Biochemist: How does the starting minibinder sit on its target, a DUF2147 domain-containing protein?

Target: MRRFFRLFIMAGALGAMIAPAMASPEGVWELETRDTRFQLELCGDGTQVCGQLVWLSDDEYNKQYQPYLNTPMADRLRPDGANRWKGEMQLFGHKLAGTLTQRSQDHMTLQGCAFLVVCKTYEMYRK

Starting binder: QNNLLPTDEQLREIVRSLSKKMGPKKAKEFLRAFSDAELATVLAVFGLPISPEAVEAFKKLIA

A model of the two together, with the target as the first chain:
């Protein structure tokens, strides 16, 4: 990420090109249910996405999930096209096939699948 | 305890999601073949409670 930003500055100093700003997946993302927040960061080789459970709403339902607070939910998801990352995710100790797709600067979808065909898509919004 | 167990409607949503892919009879047969641990993983996919009691409720619904 920082190398990419430095490259754009250097190219701008040479008077040639201004690449368009790309939407970044990094930041805090809240599920549309407003009960869960993940922090996403670039990691690994700088193109991969890591995620961590950083917040749960204060509901009786969420007390069972408190042990997973500040633990990884995604580890080095690999790019799979523009604004999309795939790999292994964990939800509350369960391994899932995960797909993140960034729809806009402030909108992302998370699809989790088990057993190839048992899938759920979650809408997330930047906080 | 609604917060500690999935509701029947939440569990039916799982069956409906699979039914769109394989039909309602096949969806229940598919789920009935799962172990308790595998059913807990299905519940987790849908963000639902994963306690042994939740798994038993799921087993009753798909029986």
């Amino acid at each position: 990420m920082r190398r990419f930003f430095r490259l754009f500055i250097m190219a701008g100093a040479l008077g040639a090109m201004i690449a368009p700003a790309m939407a970044s997946p990094e930041g805090v993302w809240e599920l549309e249910t407003r009960d869960t927040r993940f922090q996403l960061e670039l990691c690994g080789d700088g193109t991969q996405v890591c995620g961590q459970l950083v917040w749960l709403s204060d509901d009786e339902y969420n007390k069972q999930y408190q042990p997973y607070l500040n633990t990884p939910m995604a580890d080095r998801l690999r790019p799979d096209g523009a604004n999309r990352w795939k790999g292994e995710m964990q939800l509350f100790g369960h391994k899932l096939a995960g797909t993140l797709t960034q729809r806009s600067q402030d909108h992302m979808t998370l699809q989790g699948c088990a057993f190839l065909v048992v899938c759920k898509t979650y809408e997330m919004y930047r906080k | 305890q609604n917060n500690l167990l999935p509701t029947d409607e939440q569990l039916r949503e799982i069956v409906r999601s699979l039914s769109k892919k394989m039909g309602p009879k096949k969806a229940k047969e598919f789920l009935r073949a799962f172990s308790d641990a595998e059913l807990a993983t299905v519940l987790a996919v849908f963000g639902l409670p994963i306690s042994p009691e939740a798994v038993e409720a799921f087993k009753k619904l798909i029986a």

Structural biologist: Its third helix lies against the target's strands, with Val45 touching target Leu96, Cys119 and Lys120, and Thr41 reaching target His94 and Phe115. The following loop hydrogen-bonds to target Tyr61, Tyr65 and Tyr122, while the first two helices meet target Val117. All structures and outcomes here are model predictions, not experimental results. Each trial is compared with the parent sequence, the best design so far.

Biochemist: Is binding lower or higher after Ser17Val, Phe34Lys and Ala44Thr?

Structural biologist: Neither; predicted binding is essentially the same. Thr44 keeps alanine's contact with target His94 and adds target Leu91. Position 17 still only grazes target Cys119, and position 34 stays against target Phe115.

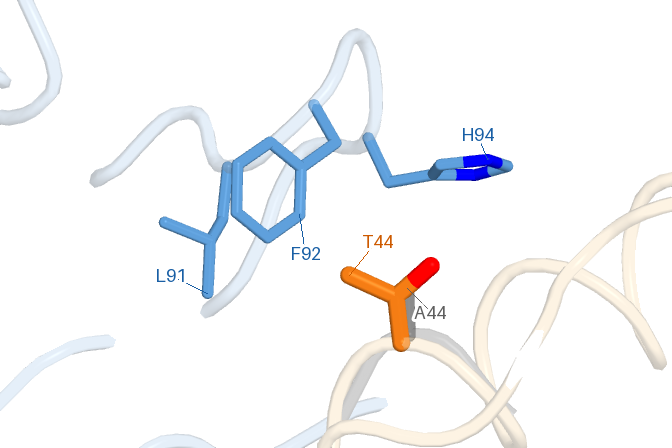
Ala44Thr near target Leu91, Phe92 and His94, with the old side chain gray, the new orange and target residues blue. Throughout, dashed lines are the polar contacts of just the one model drawn; the text follows the consensus of the predictions, so the two can differ.

Biochemist: Is Phe46Tyr harmful or helpful to the complex?

Structural biologist: Roughly neutral in the prediction. Either ring, at the third helix's end, rests on target Lys120. Tyrosine adds a hydrogen bond to the backbone of target Cys119, but the parent sequence stays.

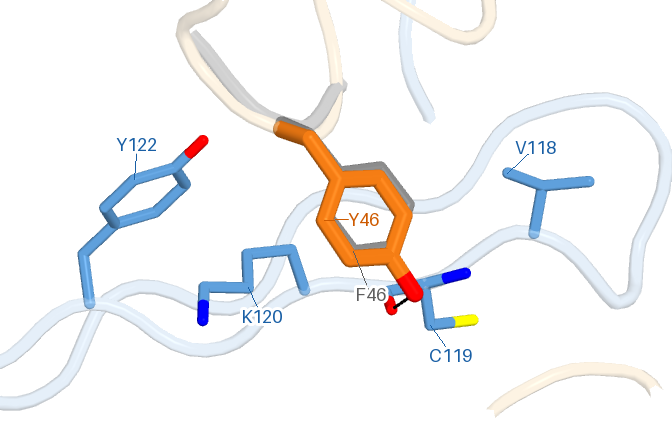
Phe46Tyr beside target Val118, Cys119, Lys120 and Tyr122.

Biochemist: Will Phe34Lys alone let the binder engage more strongly?

Structural biologist: Yes, more strongly by prediction, and it enters the parent sequence. This loop residue touches target Phe115 before and after. Binder Ile50 gains a backbone hydrogen bond to target Gln64, but that also appears in the neutral Phe46Tyr trial, so the contacts leave the gain unexplained.

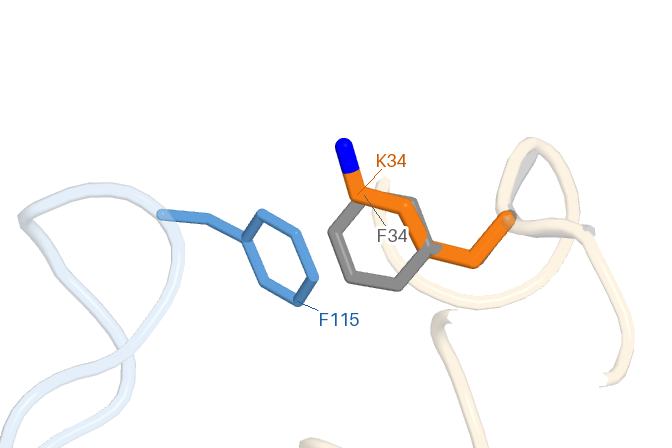
Phe34Lys beside target Phe115.

Biochemist: Does binding fall or rise with Leu4Tyr and Ser51Leu?

Structural biologist: Neither, as modelled. Tyr4 keeps leucine's contacts with target Glu60 and Tyr61 and adds a hydrogen bond to that glutamate, while binder Pro49 loses target Tyr61. Loop position 51 still just brushes target Gln64. Neither edit is kept.

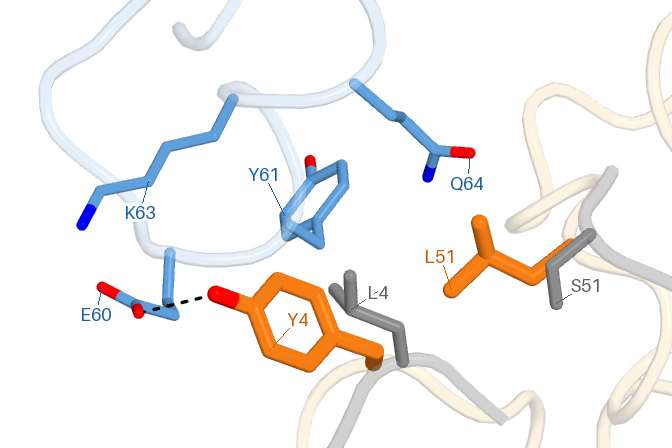
Leu4Tyr and Ser51Leu near target Glu60, Tyr61 and Gln64.

Biochemist: Do Leu5Val, Phe46Tyr and Ile50Pro harm or help?

Structural biologist: They are predicted to help, and all three carry forward. Tyr46 again bonds to the backbone of target Cys119. Position 50 trades its backbone bond with target Gln64 for packing against target His94, and position 5 has no lasting contact either way. Proline may stiffen the loop usefully, though its contribution is not isolated.

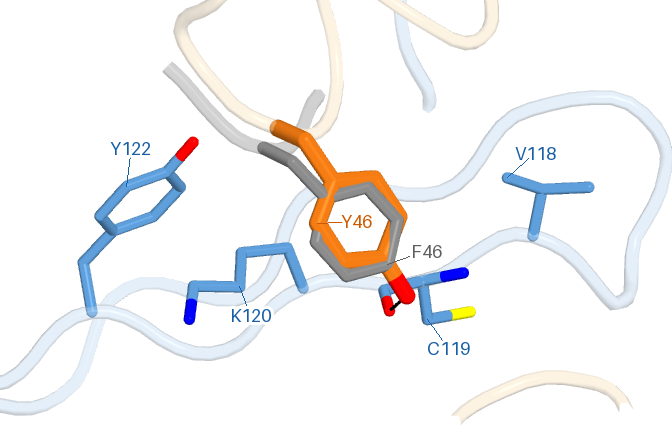
Phe46Tyr with target Val118, Cys119, Lys120 and Tyr122.

Biochemist: Will Val45Lys and Pro49Leu make it engage more strongly?

Structural biologist: No, far less strongly in the prediction, and the pose changes. Val45 nestles among target Leu96, Ala114, Val118, Cys119 and Lys120, whereas Lys45 finds no stable contact. Position 49 moves from target Tyr61 and Gln64 to target Leu96 and Tyr122. Burying a charge in valine's largely nonpolar site is probably too costly, although either edit could contribute.

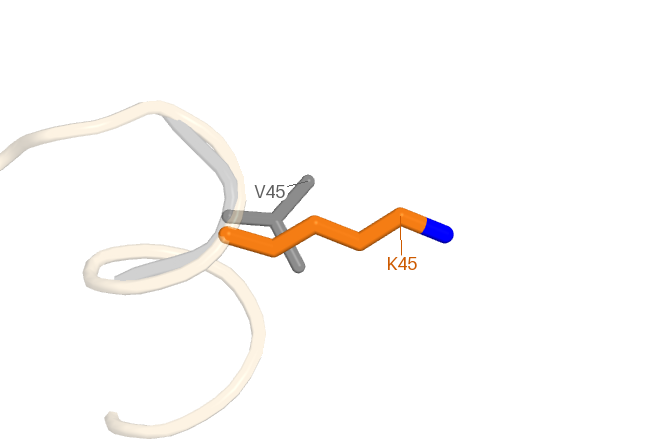
Val45Lys, with the old binder laid onto the new pose and no target residue close enough to draw.

Biochemist: Is binding lower or higher after Tyr46Glu?

Structural biologist: Predicted binding is much lower. Glutamate only skims the strand, losing tyrosine's bond to target Cys119 and its packing against target Lys120. Binder Pro50 also leaves target His94. A nearby lysine does not guarantee a salt bridge; this one seems better served by a ring along its hydrocarbon stem.

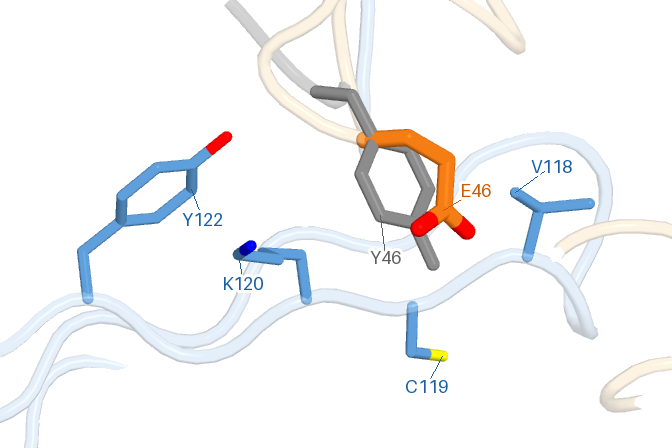
Tyr46Glu near target Val118, Cys119, Lys120 and Tyr122.

Biochemist: Are Phe30Gly, Glu38Asn and Leu48Lys harmful or helpful?

Structural biologist: Very harmful, by prediction. In the parent sequence, Phe30 covers target Val117 and Val118, Glu38 meets target Phe115, and Leu48 grazes target Tyr61 and Tyr65. The variant cannot be placed reliably, so its contacts are unknown. Glycine removes a large nonpolar group and may loosen the second helix, but the blame cannot be apportioned.

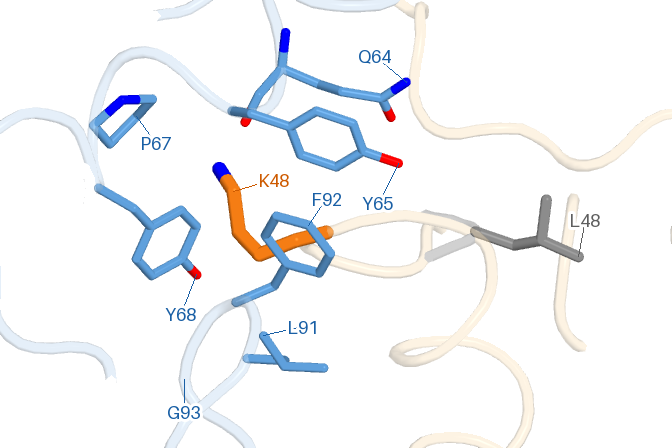
Leu48Lys laid onto the earlier pose, near target Tyr65, Tyr68, Leu91 and Phe92.

Biochemist: Will Ala37Glu strengthen the engagement?

Structural biologist: No, it is expected to bind about as strongly, and the edit is dropped. Although it lies in the third helix, neither side chain makes a persistent target contact.

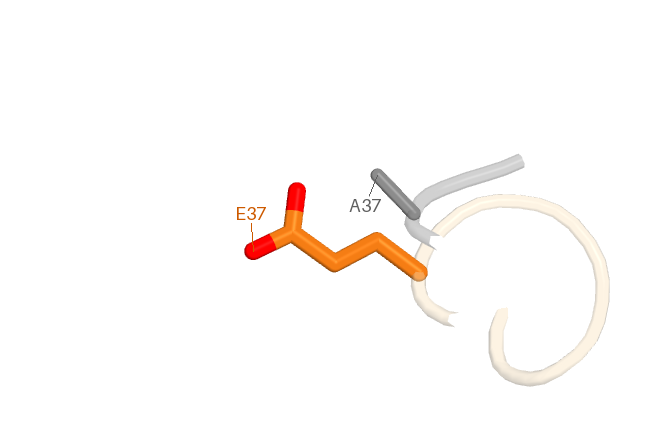
Ala37Glu, with no target residue close enough to draw.

Biochemist: Do Tyr46Asp and Pro49Ala lower or raise binding?

Structural biologist: They lower computed binding sharply. No trustworthy pose emerges to compare with Tyr46 on target Cys119 and Lys120, or Pro49 on target Tyr61 and Gln64. Given Tyr46Glu, another acid replacing the ring is the likelier cause.

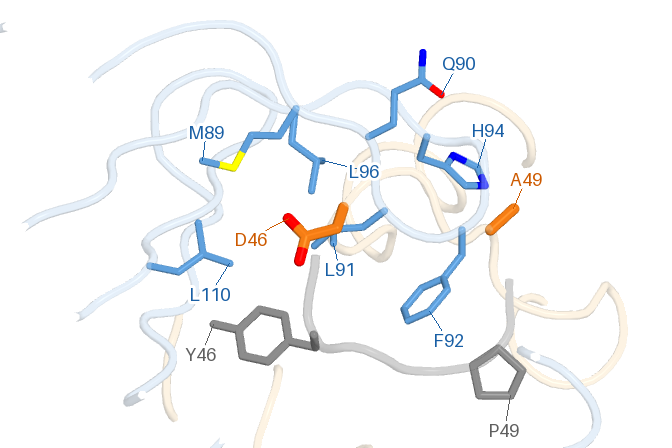
Tyr46Asp and Pro49Ala laid onto the earlier pose, with target Leu91, Phe92, His94 and Leu96.

Biochemist: Do Glu38Ile, Ala44Val and Pro49Trp hurt or help the complex?

Structural biologist: They hurt greatly in the prediction. Ile38 still meets target Phe115, Val44 adds target Leu91, and Trp49 spreads across target Tyr61, Tyr65 and Phe92. However, binder Thr41 and Val42 both lose target Phe115. The added bulk may shift the third helix, buying new contacts at the expense of existing ones.

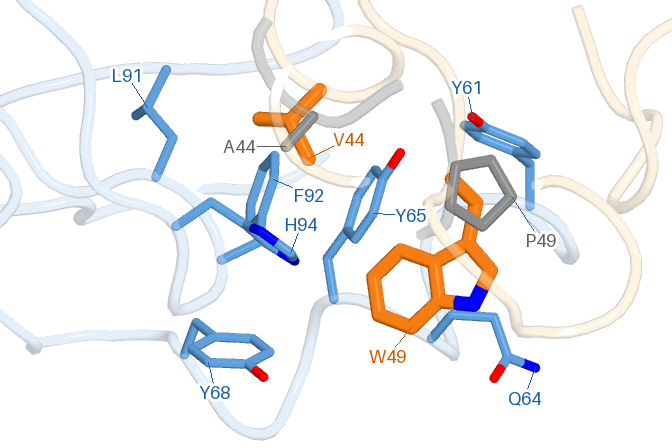
Pro49Trp and Ala44Val among target Tyr61, Tyr65, Leu91, Phe92 and His94.

Biochemist: Will Lys21Tyr and Glu38Val give a stronger hold?

Structural biologist: No, the modelled hold is far weaker. Lys21 hydrogen-bonds to the backbone of target Val117, while Tyr21 has no regular partner. Val38 retains target Phe115, but binder Lys34 and Val42 lose it, and binder Leu18 leaves target Val117. Lysine may tether the first helix, though every trial replacing Glu38 also fares badly.

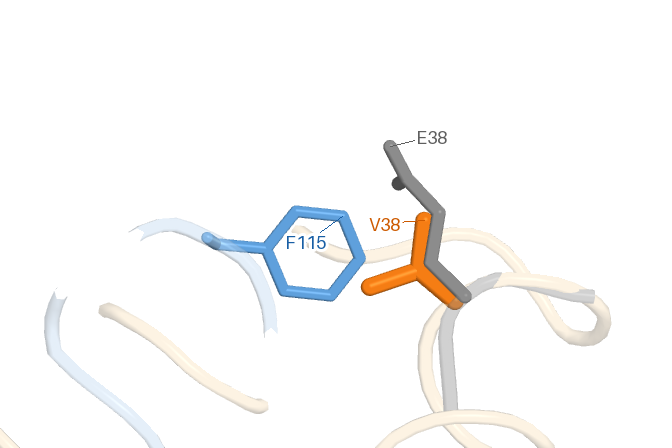
Glu38Val beside target Phe115.

Biochemist: Is binding lower or higher with Leu4Val and Val42Ala?

Structural biologist: Essentially unchanged in the prediction, so the parent sequence stands. Position 4 goes from brushing target Gln64 to resting on target Tyr61. The smaller Ala42 scarcely reaches valine's partners, target Phe115 and Val118, which suggests that this packing is dispensable or compensated.

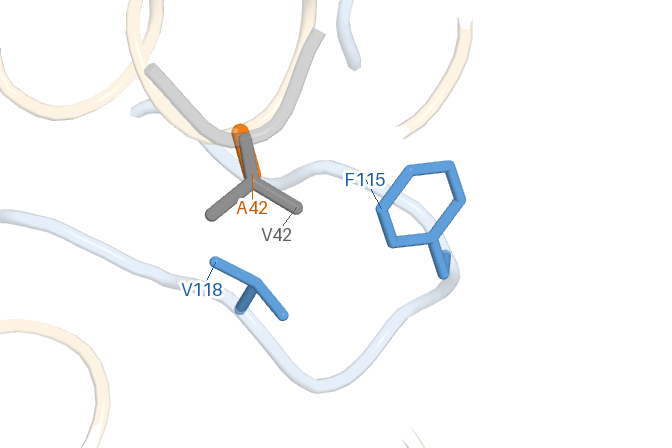
Val42Ala near target Phe115 and Val118.

Biochemist: Are Tyr46Ile and Pro49Ile harmful or helpful?

Structural biologist: Harmful, as computed. Ile49 preserves proline's contacts with target Tyr61 and Gln64. Ile46 touches target Val118 but gives up target Cys119 and Lys120. Nonpolar character alone seems insufficient there, and a ring's reach and flat face probably matter.

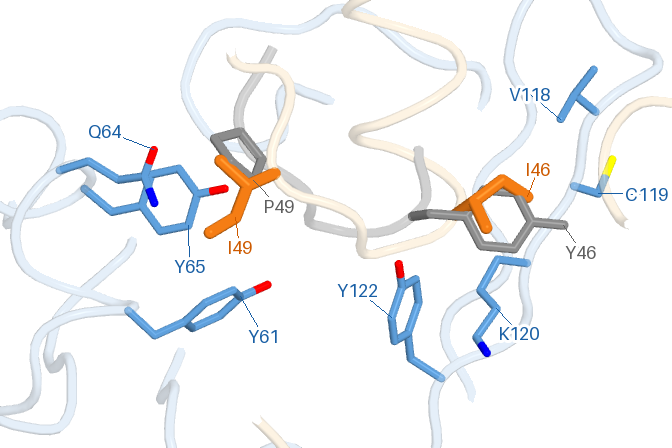
Tyr46Ile and Pro49Ile with target Tyr61, Gln64, Val118, Cys119 and Lys120.

Biochemist: Will Lys20Ala and Thr41Val let it engage more strongly?

Structural biologist: No, about as strongly by prediction, and the pair is not adopted. Position 20 has no settled contact either way. Val41 keeps target Phe115 and replaces threonine's hydrogen bond to target His94 with packing, so a similar shape may suffice.

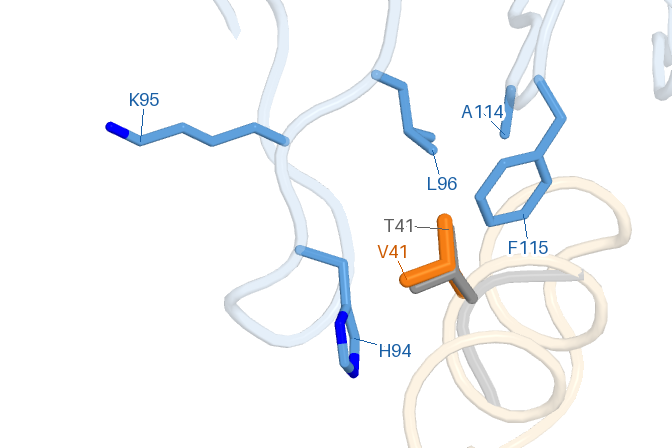
Thr41Val near target His94, Leu96 and Phe115.

Biochemist: Is binding lower or higher after Lys20Ala and Gly47Ala?

Structural biologist: Predicted binding is higher, and both edits are kept. Ala47 loses glycine's backbone bond to target Tyr65 but keeps the one to target Tyr122, and now packs against that residue too. Its methyl group may fill a small gap and steady the loop. Ala20 still lacks a lasting contact, making Ala47 the likelier contributor, though neither is tried alone.

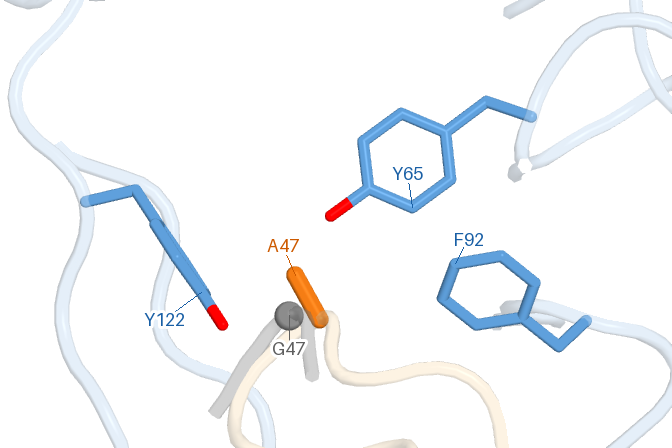
Gly47Ala among target Tyr65, Phe92 and Tyr122.

Biochemist: Which design is best overall?

Structural biologist: The one carrying Leu5Val, Lys20Ala, Phe34Lys, Phe46Tyr, Gly47Ala and Ile50Pro. It is predicted to bind far better than the start, with a confidently modelled interface.

Final binder: QNNLVPTDEQLREIVRSLSAKMGPKKAKEFLRAKSDAELATVLAVYALPPSPEAVEAFKKLIA

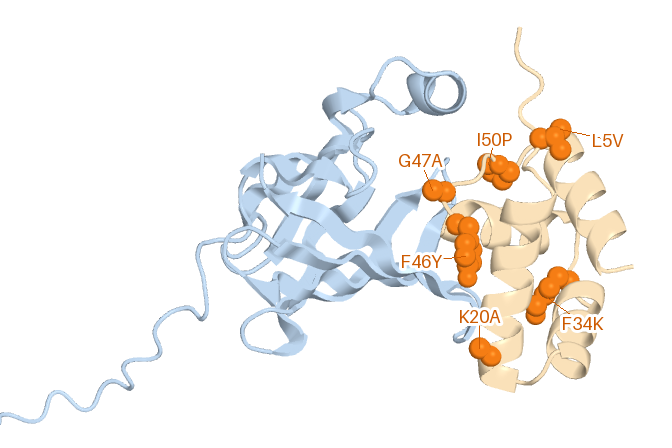
The final complex, with the target pale blue, the binder pale orange and side chains differing from the start as orange spheres.

Biochemist: What does this target want from a binder?

Structural biologist: The predictions favor a compact nonpolar residue at binder position 45, against target Leu96 and Cys119, and an aromatic ring at 46, against target Lys120. In the next loop they favor alanine at 47 and prolines at 49 and 50, though that evidence comes from combined edits. Lysine is preferred to phenylalanine at 34, beside target Phe115.

Around this core, the best design retains Phe30 and Lys21 on target Val117, Glu38 on target Phe115, and Glu13 in a salt bridge with target Lys120. Binder positions 4, 37, 41 and 42 appear more tolerant. The clearest thing to avoid is an acid at 46. Combined edits also argue against isoleucine there, a charge at 45, glycine at 30, bulky residues at 49, and replacing Lys21 or Glu38.